Learning to fit a nanobody to a thioredoxin-like protein

The target is a thioredoxin-like fold domain-containing protein from Bacillota.

Target sequence: MKNVVMLITDWCPHCKRASSWMEELINENPEYSKVEVRVIDEEKEPEAAKKYDYYYVPTYYVGETKVHEGVPTKEIVKNVFEKALE

Starting nanobody binder, numbered sequentially along its chain: DVQLVESGGGLVQAGGSLRLSCAASGFTFSSNWMYWGRQAPGKGREWVSFISAHGVIFAYASSVKGRFTISRDNAKNTLYLQMNNLKPEDTALYYCAKGDGFGFFSGPHSWGQGTQVTVSS

Folding the sequences together gives this model.
């Protein structure tokens, strides 16, 4: 199982929508509750965020691999959980 | 009535550890994102950490990352903050808070009275 990092900004509607989809997906499939998702807000934690290579938020990393950057869908977020569980 | 009761504070030497607890009642704990915040003397409130309802999604302020660990036990309606490698600048009143609804953008809406943590050098 791999750790997930989600990069966000404080005022990011796509990030807010992604967080809602994460909660929905966990409710629909309890296996996703085994995944840990660390949120890094680039405005509150700029030094932590600089360790990652991205332009657009939200960005998801699973382990060291960027699996998504930019506008998400529920299926994209589901794939993040699936990748973490591999 | 939302009730949040923090405990576990105290006086500790620099480099030491403390574990804070927050006993919650009066709401469905398992459906709410929870937060830790702190306020040092003469300073504004500082966000410390949050954790989602299922415990899957979490974040830390950069000042505490790697030293503090947020966790929750939904069966016991309790929020925790494990604080390791404490520094004098961690001296503050620590309070837990309940968010309203989903997501880290909602922020805390209800908070406890706090528990004092004092770190001596």
């Amino acid at each position: 199982m791999k750790n997930v990092v989600m990069l966000i900004t404080d005022w990011c509607p796509h990030c807010k929508r992604a967080s809602s989809w994460m909660e929905e997906l966990i409710n629909e499939n309890p296996e996703y509750s085994k995944v840990e998702v660390r949120v890094i807000d680039e405005e509150k934690e700029p030094e932590a965020a600089k360790k990652y290579d991205y332009y657009y938020v939200p960005t998801y990393y699973v382990g060291e691999t960027k699996v998504h950057e930019g506008v998400p869908t529920k299926e994209i977020v589901k794939n993040v959980f699936e990748k973490a569980l591999e | 009535d939302v009730q949040l009761v923090e405990s576990g504070g105290g006086l500790v030497q620099a480099g030491g550890s403390l574990r804070l607890s927050c006993a919650a009642s009066g709401f469905t704990f398992s459906s709410n994102w929870m937060y830790w915040g702190r306020q040092a003397p003469g300073k504004g409130r500082e966000w410390v950490s949050f954790i989602s309802a299922h415990g899957v999604i979490f974040a830390y302020a950069s000042s505490v990352k790697g030293r503090f660990t947020i966790s929750r036990d939904n069966a016991k309606n309790t929020l925790y903050l494990q604080m390791n490698n404490l520094k004098p600048e961690d001296t503050a009143l620590y309070y837990c808070a309940k968010g309203d609804g989903f997501g880290f953008f909602s922020g805390p809406h209800s908070w406890g009275q706090g528990t004092q943590v004092t770190v001596s050098s």

Every structure and every effect on binding described here is computed rather than measured.

Problem. Gain, loss or no change from V56Y+F102K+F104V? The binder's V56, in CDR2, rests on target I26, S33 and V37 and pairs backbones with V37. In CDR3, F102 grazes target E23, while F104 covers target I8, S19 and V39.

Solution. A predicted loss, so the starting nanobody remains the working design. The variant cannot be placed reliably on the target, leaving no contacts to explain the result.

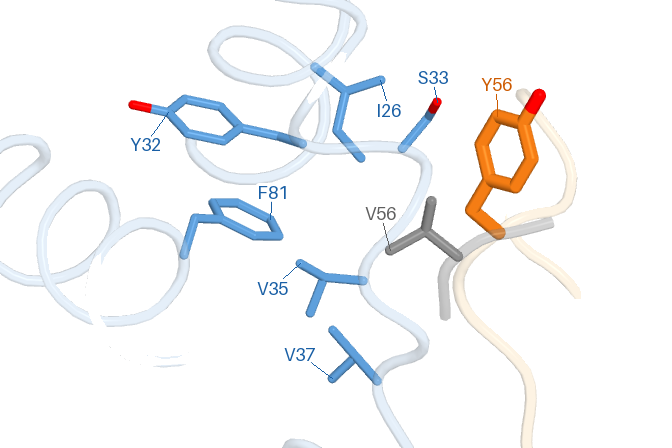
V56Y near target I26, S33 and V37, with the old side chain gray, the new one orange and target residues blue. Here and below, any dashes link polar atoms that lie close in one sampled model; a bond that most other predictions lack is treated as absent in the text.

Problem. The binder's N32 in CDR1 and G103 in CDR3 have no lasting contact with the target, and A53 in CDR2 only brushes target E23. Is N32Y+A53K+G103Y worth making?

Solution. Probably, yes. A large gain in binding is predicted, and this becomes the working design. K53 packs against target E23 and forms a salt bridge with it, while neither tyrosine finds a steady partner. Binder F102 settles onto target M6, I8 and C15 as binder F104 leaves its patch. Both charge pairing and repacking may help, but no replacement is tested alone.

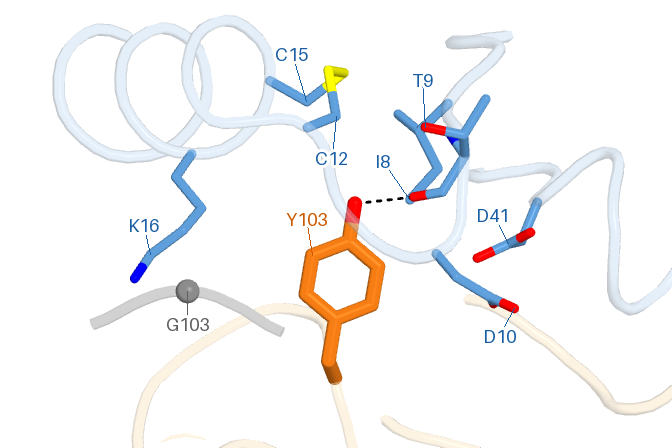
G103Y near target D10, C15 and K16, with the old binder laid onto the new pose.

Problem. Tighter or looser binding after F58Y+Y103R? Binder F58, in CDR2, lies along target E36, V37 and R38, with backbone hydrogen bonds to V37 and V39. Binder Y103 has no steady contact.

Solution. Looser, by prediction, so the working design stands. Y58 keeps those contacts and adds a hydrogen bond to target E36. R103 meets target W11, which binder F105 releases. An added hydrogen bond may not repay the cost of taking polar groups out of water.

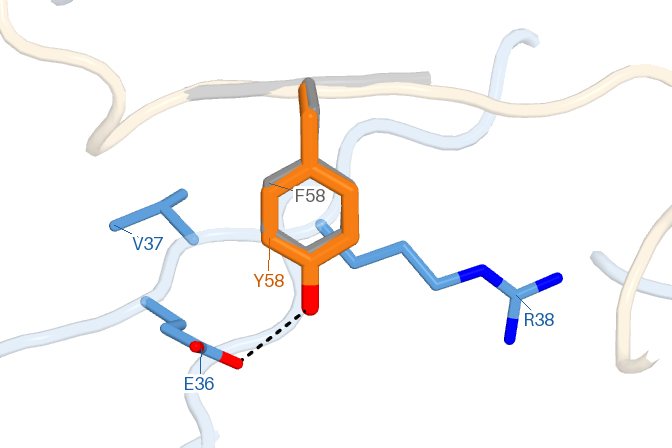
F58Y beside target E36, V37 and R38.

Problem. Gain, loss or no change from F58T+Y103G? This round removes the binder's ring lying on target E36, V37 and R38, along with the unengaged tyrosine in CDR3.

Solution. A large loss is predicted, and the pair is dropped. No dependable bound arrangement emerges. Threonine may be too small to cover the target strand, though its effect cannot be separated from the glycine's.

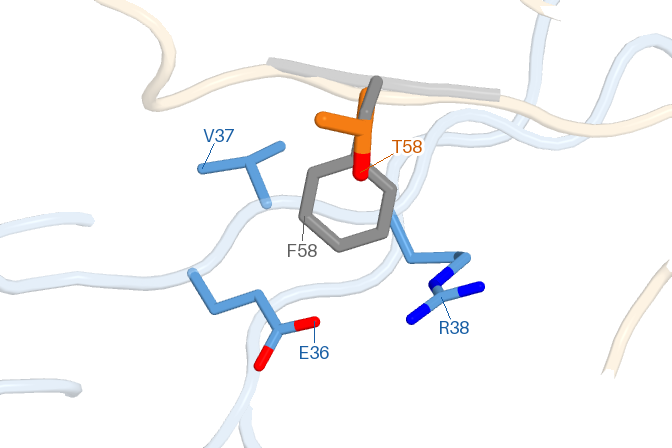
F58T with target E36, V37 and R38.

Problem. Consider F102P+Y103G. Binder F102 now sits among target M6, I8, C15, S19 and V39, while binder Y103 still lacks a steady partner. Worth it?

Solution. Probably, yes. Binding is predicted to improve, and both replacements are kept. P102 fits against target I8, K16 and S19, and G103 skims target I8 and D10. Binder K53 trades its salt bridge for a backbone hydrogen bond to target E23, which also bonds to binder H54. Rigid proline beside flexible glycine may favor a turn that suits this surface.

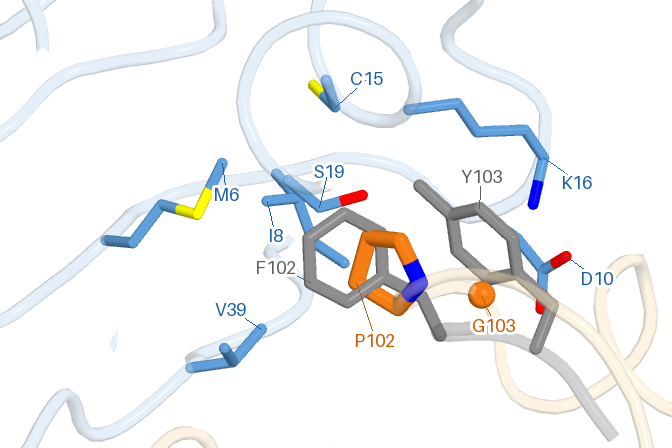
F102P+Y103G among target I8, D10, K16 and S19.

Problem. Tighter or looser after I57L+G103K? Binder I57, in CDR2, nestles against target M22 and V37, and binder G103 lies at the edge of target I8 and D10.

Solution. Much looser in the prediction, so neither is kept. L57 retains both partners and adds target V39, while K103 only grazes target D10 and K44. Binder W33 and K53 lose hydrogen bonds to target E23. Different branching at 57, or lost flexibility at 103, may disturb the surrounding fit.

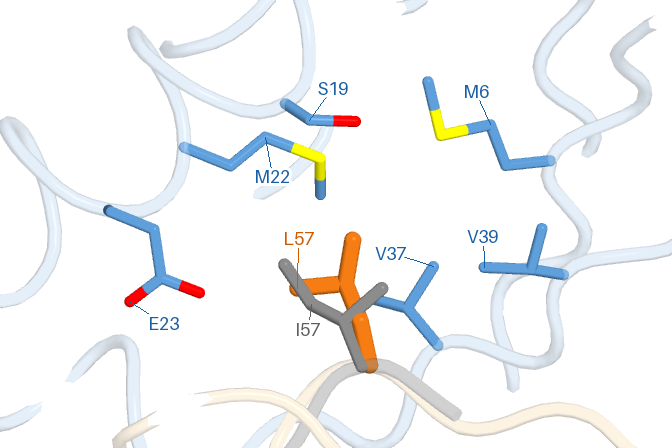
I57L near target M22, V37 and V39.

Problem. Gain, loss or no change from F50V+H54V? In CDR2, F50 leans on target V39, while H54 touches target I26 and hydrogen-bonds to target E23 and N27.

Solution. Loss is predicted, and the working design stays. V50 has no steady contact, and V54 merely brushes target E23, I26 and S33. Valine probably lacks the reach of either ring, and its side chain cannot make histidine's hydrogen bonds.

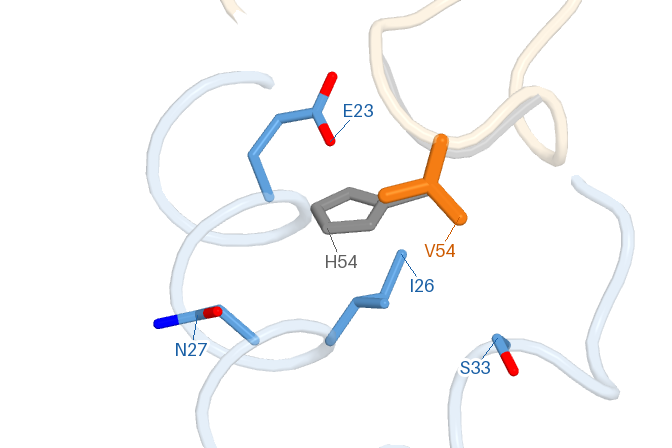
H54V with target E23, I26, N27 and S33.

Problem. Is F50Y+F58Y+S106R worth trying? The two binder phenylalanines cover the target strand from E36 to V39. In CDR3, S106 rests on target D10 and W11 and hydrogen-bonds to target D10 and K16.

Solution. Probably not; binding is predicted to fall sharply, and the set is discarded. Y50 hardly reaches target I8 and V39, and Y58 again bonds to target E36. R106 stays against target W11 but loses the serine's hydrogen bonds, and binder F105 loses its backbone bond to target D10. Breaking that network is a plausible cost.

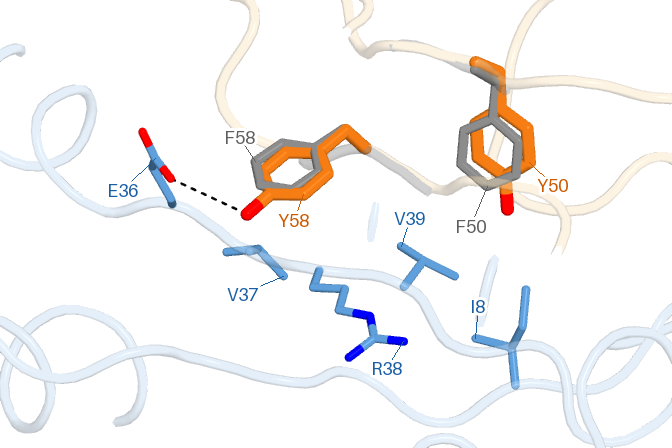
F58Y+F50Y beside target I8 and E36 through V39.

Problem. Tighter or looser binding after I57M+P102G? Binder I57 contacts target M22 and V37, and binder P102 sits against target I8, K16 and S19.

Solution. Far looser, as modelled, so the working design holds. The binder shifts, with M57 spreading over target S19, M22, E23, V37 and V39, and G102 just skimming target K16. Losing proline's packing and stiffness may outweigh methionine's wider reach, or the longer side chain may itself displace the binder.

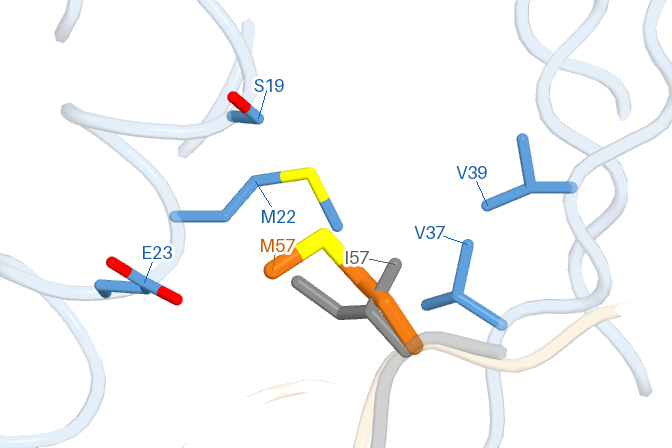
I57M among target S19, M22, E23, V37 and V39.

Problem. Gain, loss or no change from F58T+S106G+G107D? Binder F58 covers target E36 to R38. In CDR3, S106 bonds to target D10 and K16, and G107 lightly touches that lysine.

Solution. A large predicted loss, and none is retained. T58 preserves the backbone bonds to target V37 and V39 but not the ring's packing. Neither G106 nor D107 holds a contact, and binder F104 and F105 lose their backbone bonds to target D10. Two anchoring regions appear to weaken together.

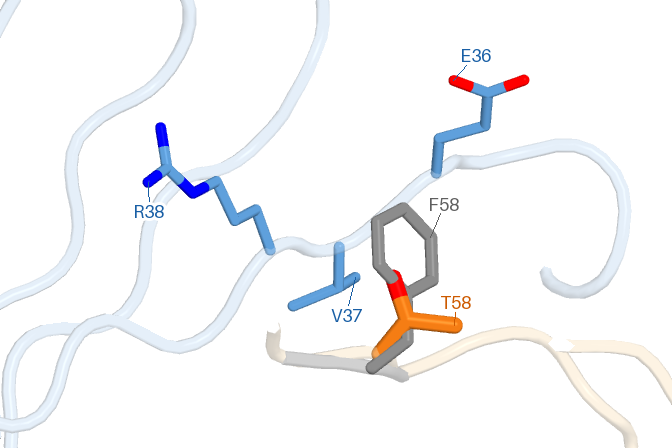
F58T alongside target E36, V37 and R38.

Problem. In CDR2, S52 grazes target E23, while V56 touches target S33 and pairs backbones with target V37. Would S52H+V56W be worthwhile?

Solution. Probably not; a steep fall in binding is expected, and the working design is unchanged. The variant has no trustworthy placement. Crowding beside the backbone pairing is one possibility, consistent with the earlier round containing V56Y.

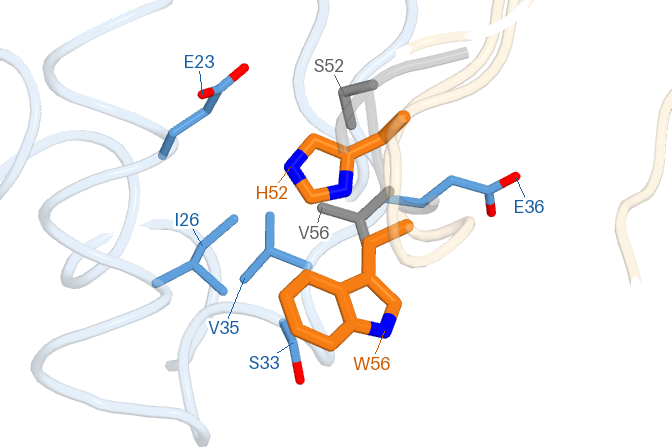
V56W+S52H near target E23, I26 and S33.

Problem. Tighter or looser after S52L+D100E+G107R? All three binder residues make only glancing contact, S52 with target E23, and D100 and G107 in CDR3 with target K16.

Solution. Much looser is the prediction, so all three are set aside. L52 presses on target E23, E100 has no steady partner, and R107 brushes target W11. Binder P102 comes away from target I8 and S19, and binder F58 loses packing with target V37. The added bulk may unseat these existing contacts.

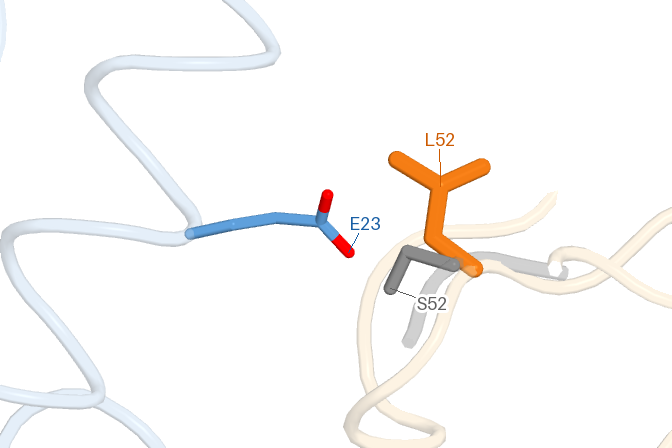
S52L next to target E23.

Problem. Gain, loss or no change from I57V+G101R? Binder I57 rests on target M22 and V37, while G101 in CDR3 just reaches target K16 and S19.

Solution. A computed loss, and the pair is not kept. V57 retains both partners. R101 lies against target W11 and K16 and bonds to the backbone of target C12, and binder D100 gains a salt bridge with target K16. However, binder P102 leaves target I8, and binder F104 and S106 lose hydrogen bonds to target D10 and K16, respectively. The new contacts may be worth less than those they displace.

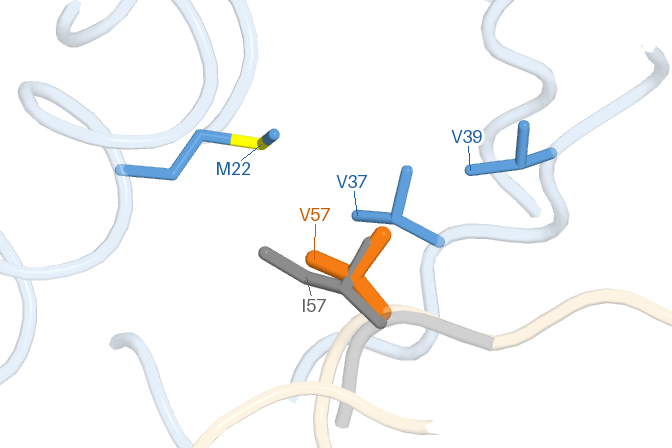
I57V with target M22, V37 and V39.

Problem. Binder V56 touches target S33, binder F58 covers target E36 to R38, and both pair with the backbone of the target strand. Is V56Y+F58Y worth it?

Solution. Probably not; predicted binding drops heavily, and the working design stays. No reliable complex is obtained. Other variants with F58Y keep a defined placement, while none with a large ring at 56 does, so suspicion falls mainly on V56Y.

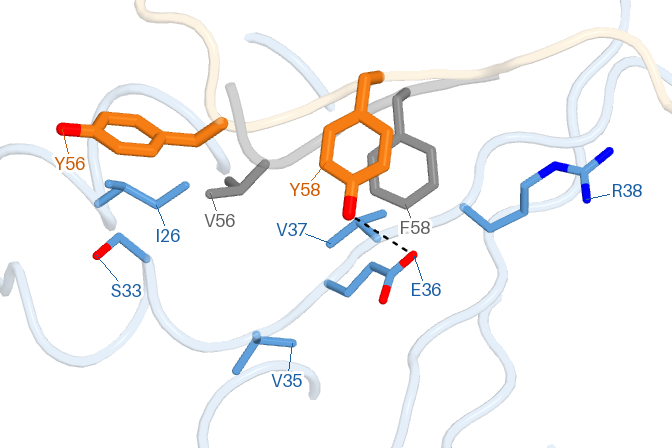
F58Y+V56Y near target I26, S33, E36, V37 and R38.

Problem. Tighter or looser binding after S52G+F105H? Binder S52 skims target E23. In CDR3, F105 lies against target D10 and K44 and makes a backbone hydrogen bond to that aspartate.

Solution. Tighter, by prediction, and both join the working design. G52 and H105 keep their predecessors' contacts, and binder W33 regains packing with target E23. Glycine may make room, and histidine may suit charged neighbors better than phenylalanine does, but such similar contacts leave the cause unsettled.

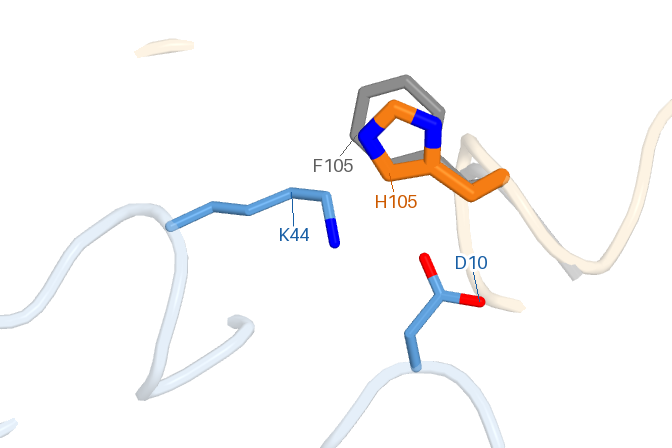
F105H beside target D10 and K44.

Problem. Gain, loss or no change from F50D+G107W? Binder F50 leans on target V39, and binder G107 grazes target K16.

Solution. A large loss is predicted, so neither is adopted. Neither new side chain engages the target steadily. Binder W33 loses packing with target S19 and E23, and binder P102 loses its backbone bond to target K16. A short, charged aspartate is probably a poor partner for valine, and tryptophan may distort CDR3.

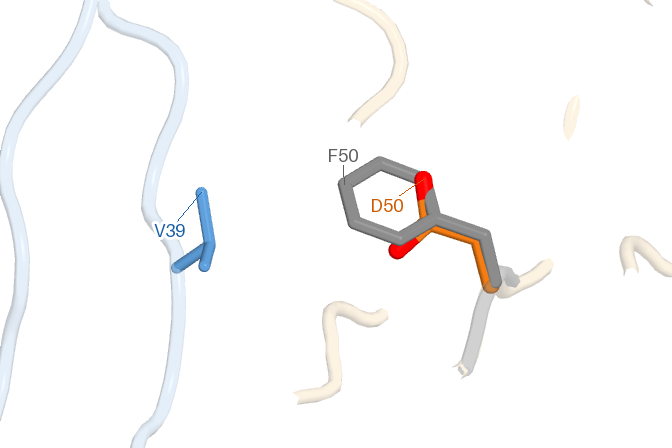
F50D near target V39.

The best design overall carries N32Y+S52G+A53K+F102P+F105H, with position 103 back at glycine. It is predicted to bind far better than the start, and its interface is modelled with confidence.

Final sequence: DVQLVESGGGLVQAGGSLRLSCAASGFTFSSYWMYWGRQAPGKGREWVSFIGKHGVIFAYASSVKGRFTISRDNAKNTLYLQMNNLKPEDTALYYCAKGDGPGFHSGPHSWGQGTQVTVSS

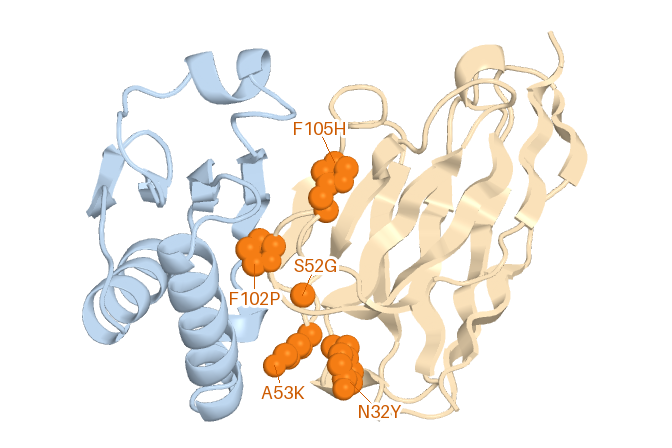
The whole final complex, with the target pale blue, the binder pale orange and side chains that differ from the start as orange spheres.

Against this target, the predictions favor a CDR2 whose backbone pairs with target V37 and V39, surrounded by nonpolar side chains of particular shapes: a compact valine at binder position 56, isoleucine at 57, and phenylalanine at 50 and 58. On the target helix, they favor hydrogen-bonding partners for E23, supplied by binder W33, H54 and the backbone of K53, with a very small residue at 52. Framework W47 and S62 add contacts with the target loop carrying K44 and E45.

In CDR3, they favor proline at 102 against target I8 and S19, followed by glycine. Target D10 is held by the backbone of binder positions 104 to 106 and by the small, polar side chain of S106, and histidine is accommodated at 105.

Because the replacements come in groups, each single preference is an inference. With that caution, the predictions favor avoiding large rings at binder position 56, bulk at 52 or 107, shorter or hydroxyl-bearing substitutes at 50 and 58, and long charged side chains in CDR3 that win new contacts at the expense of the hydrogen bonds around target D10.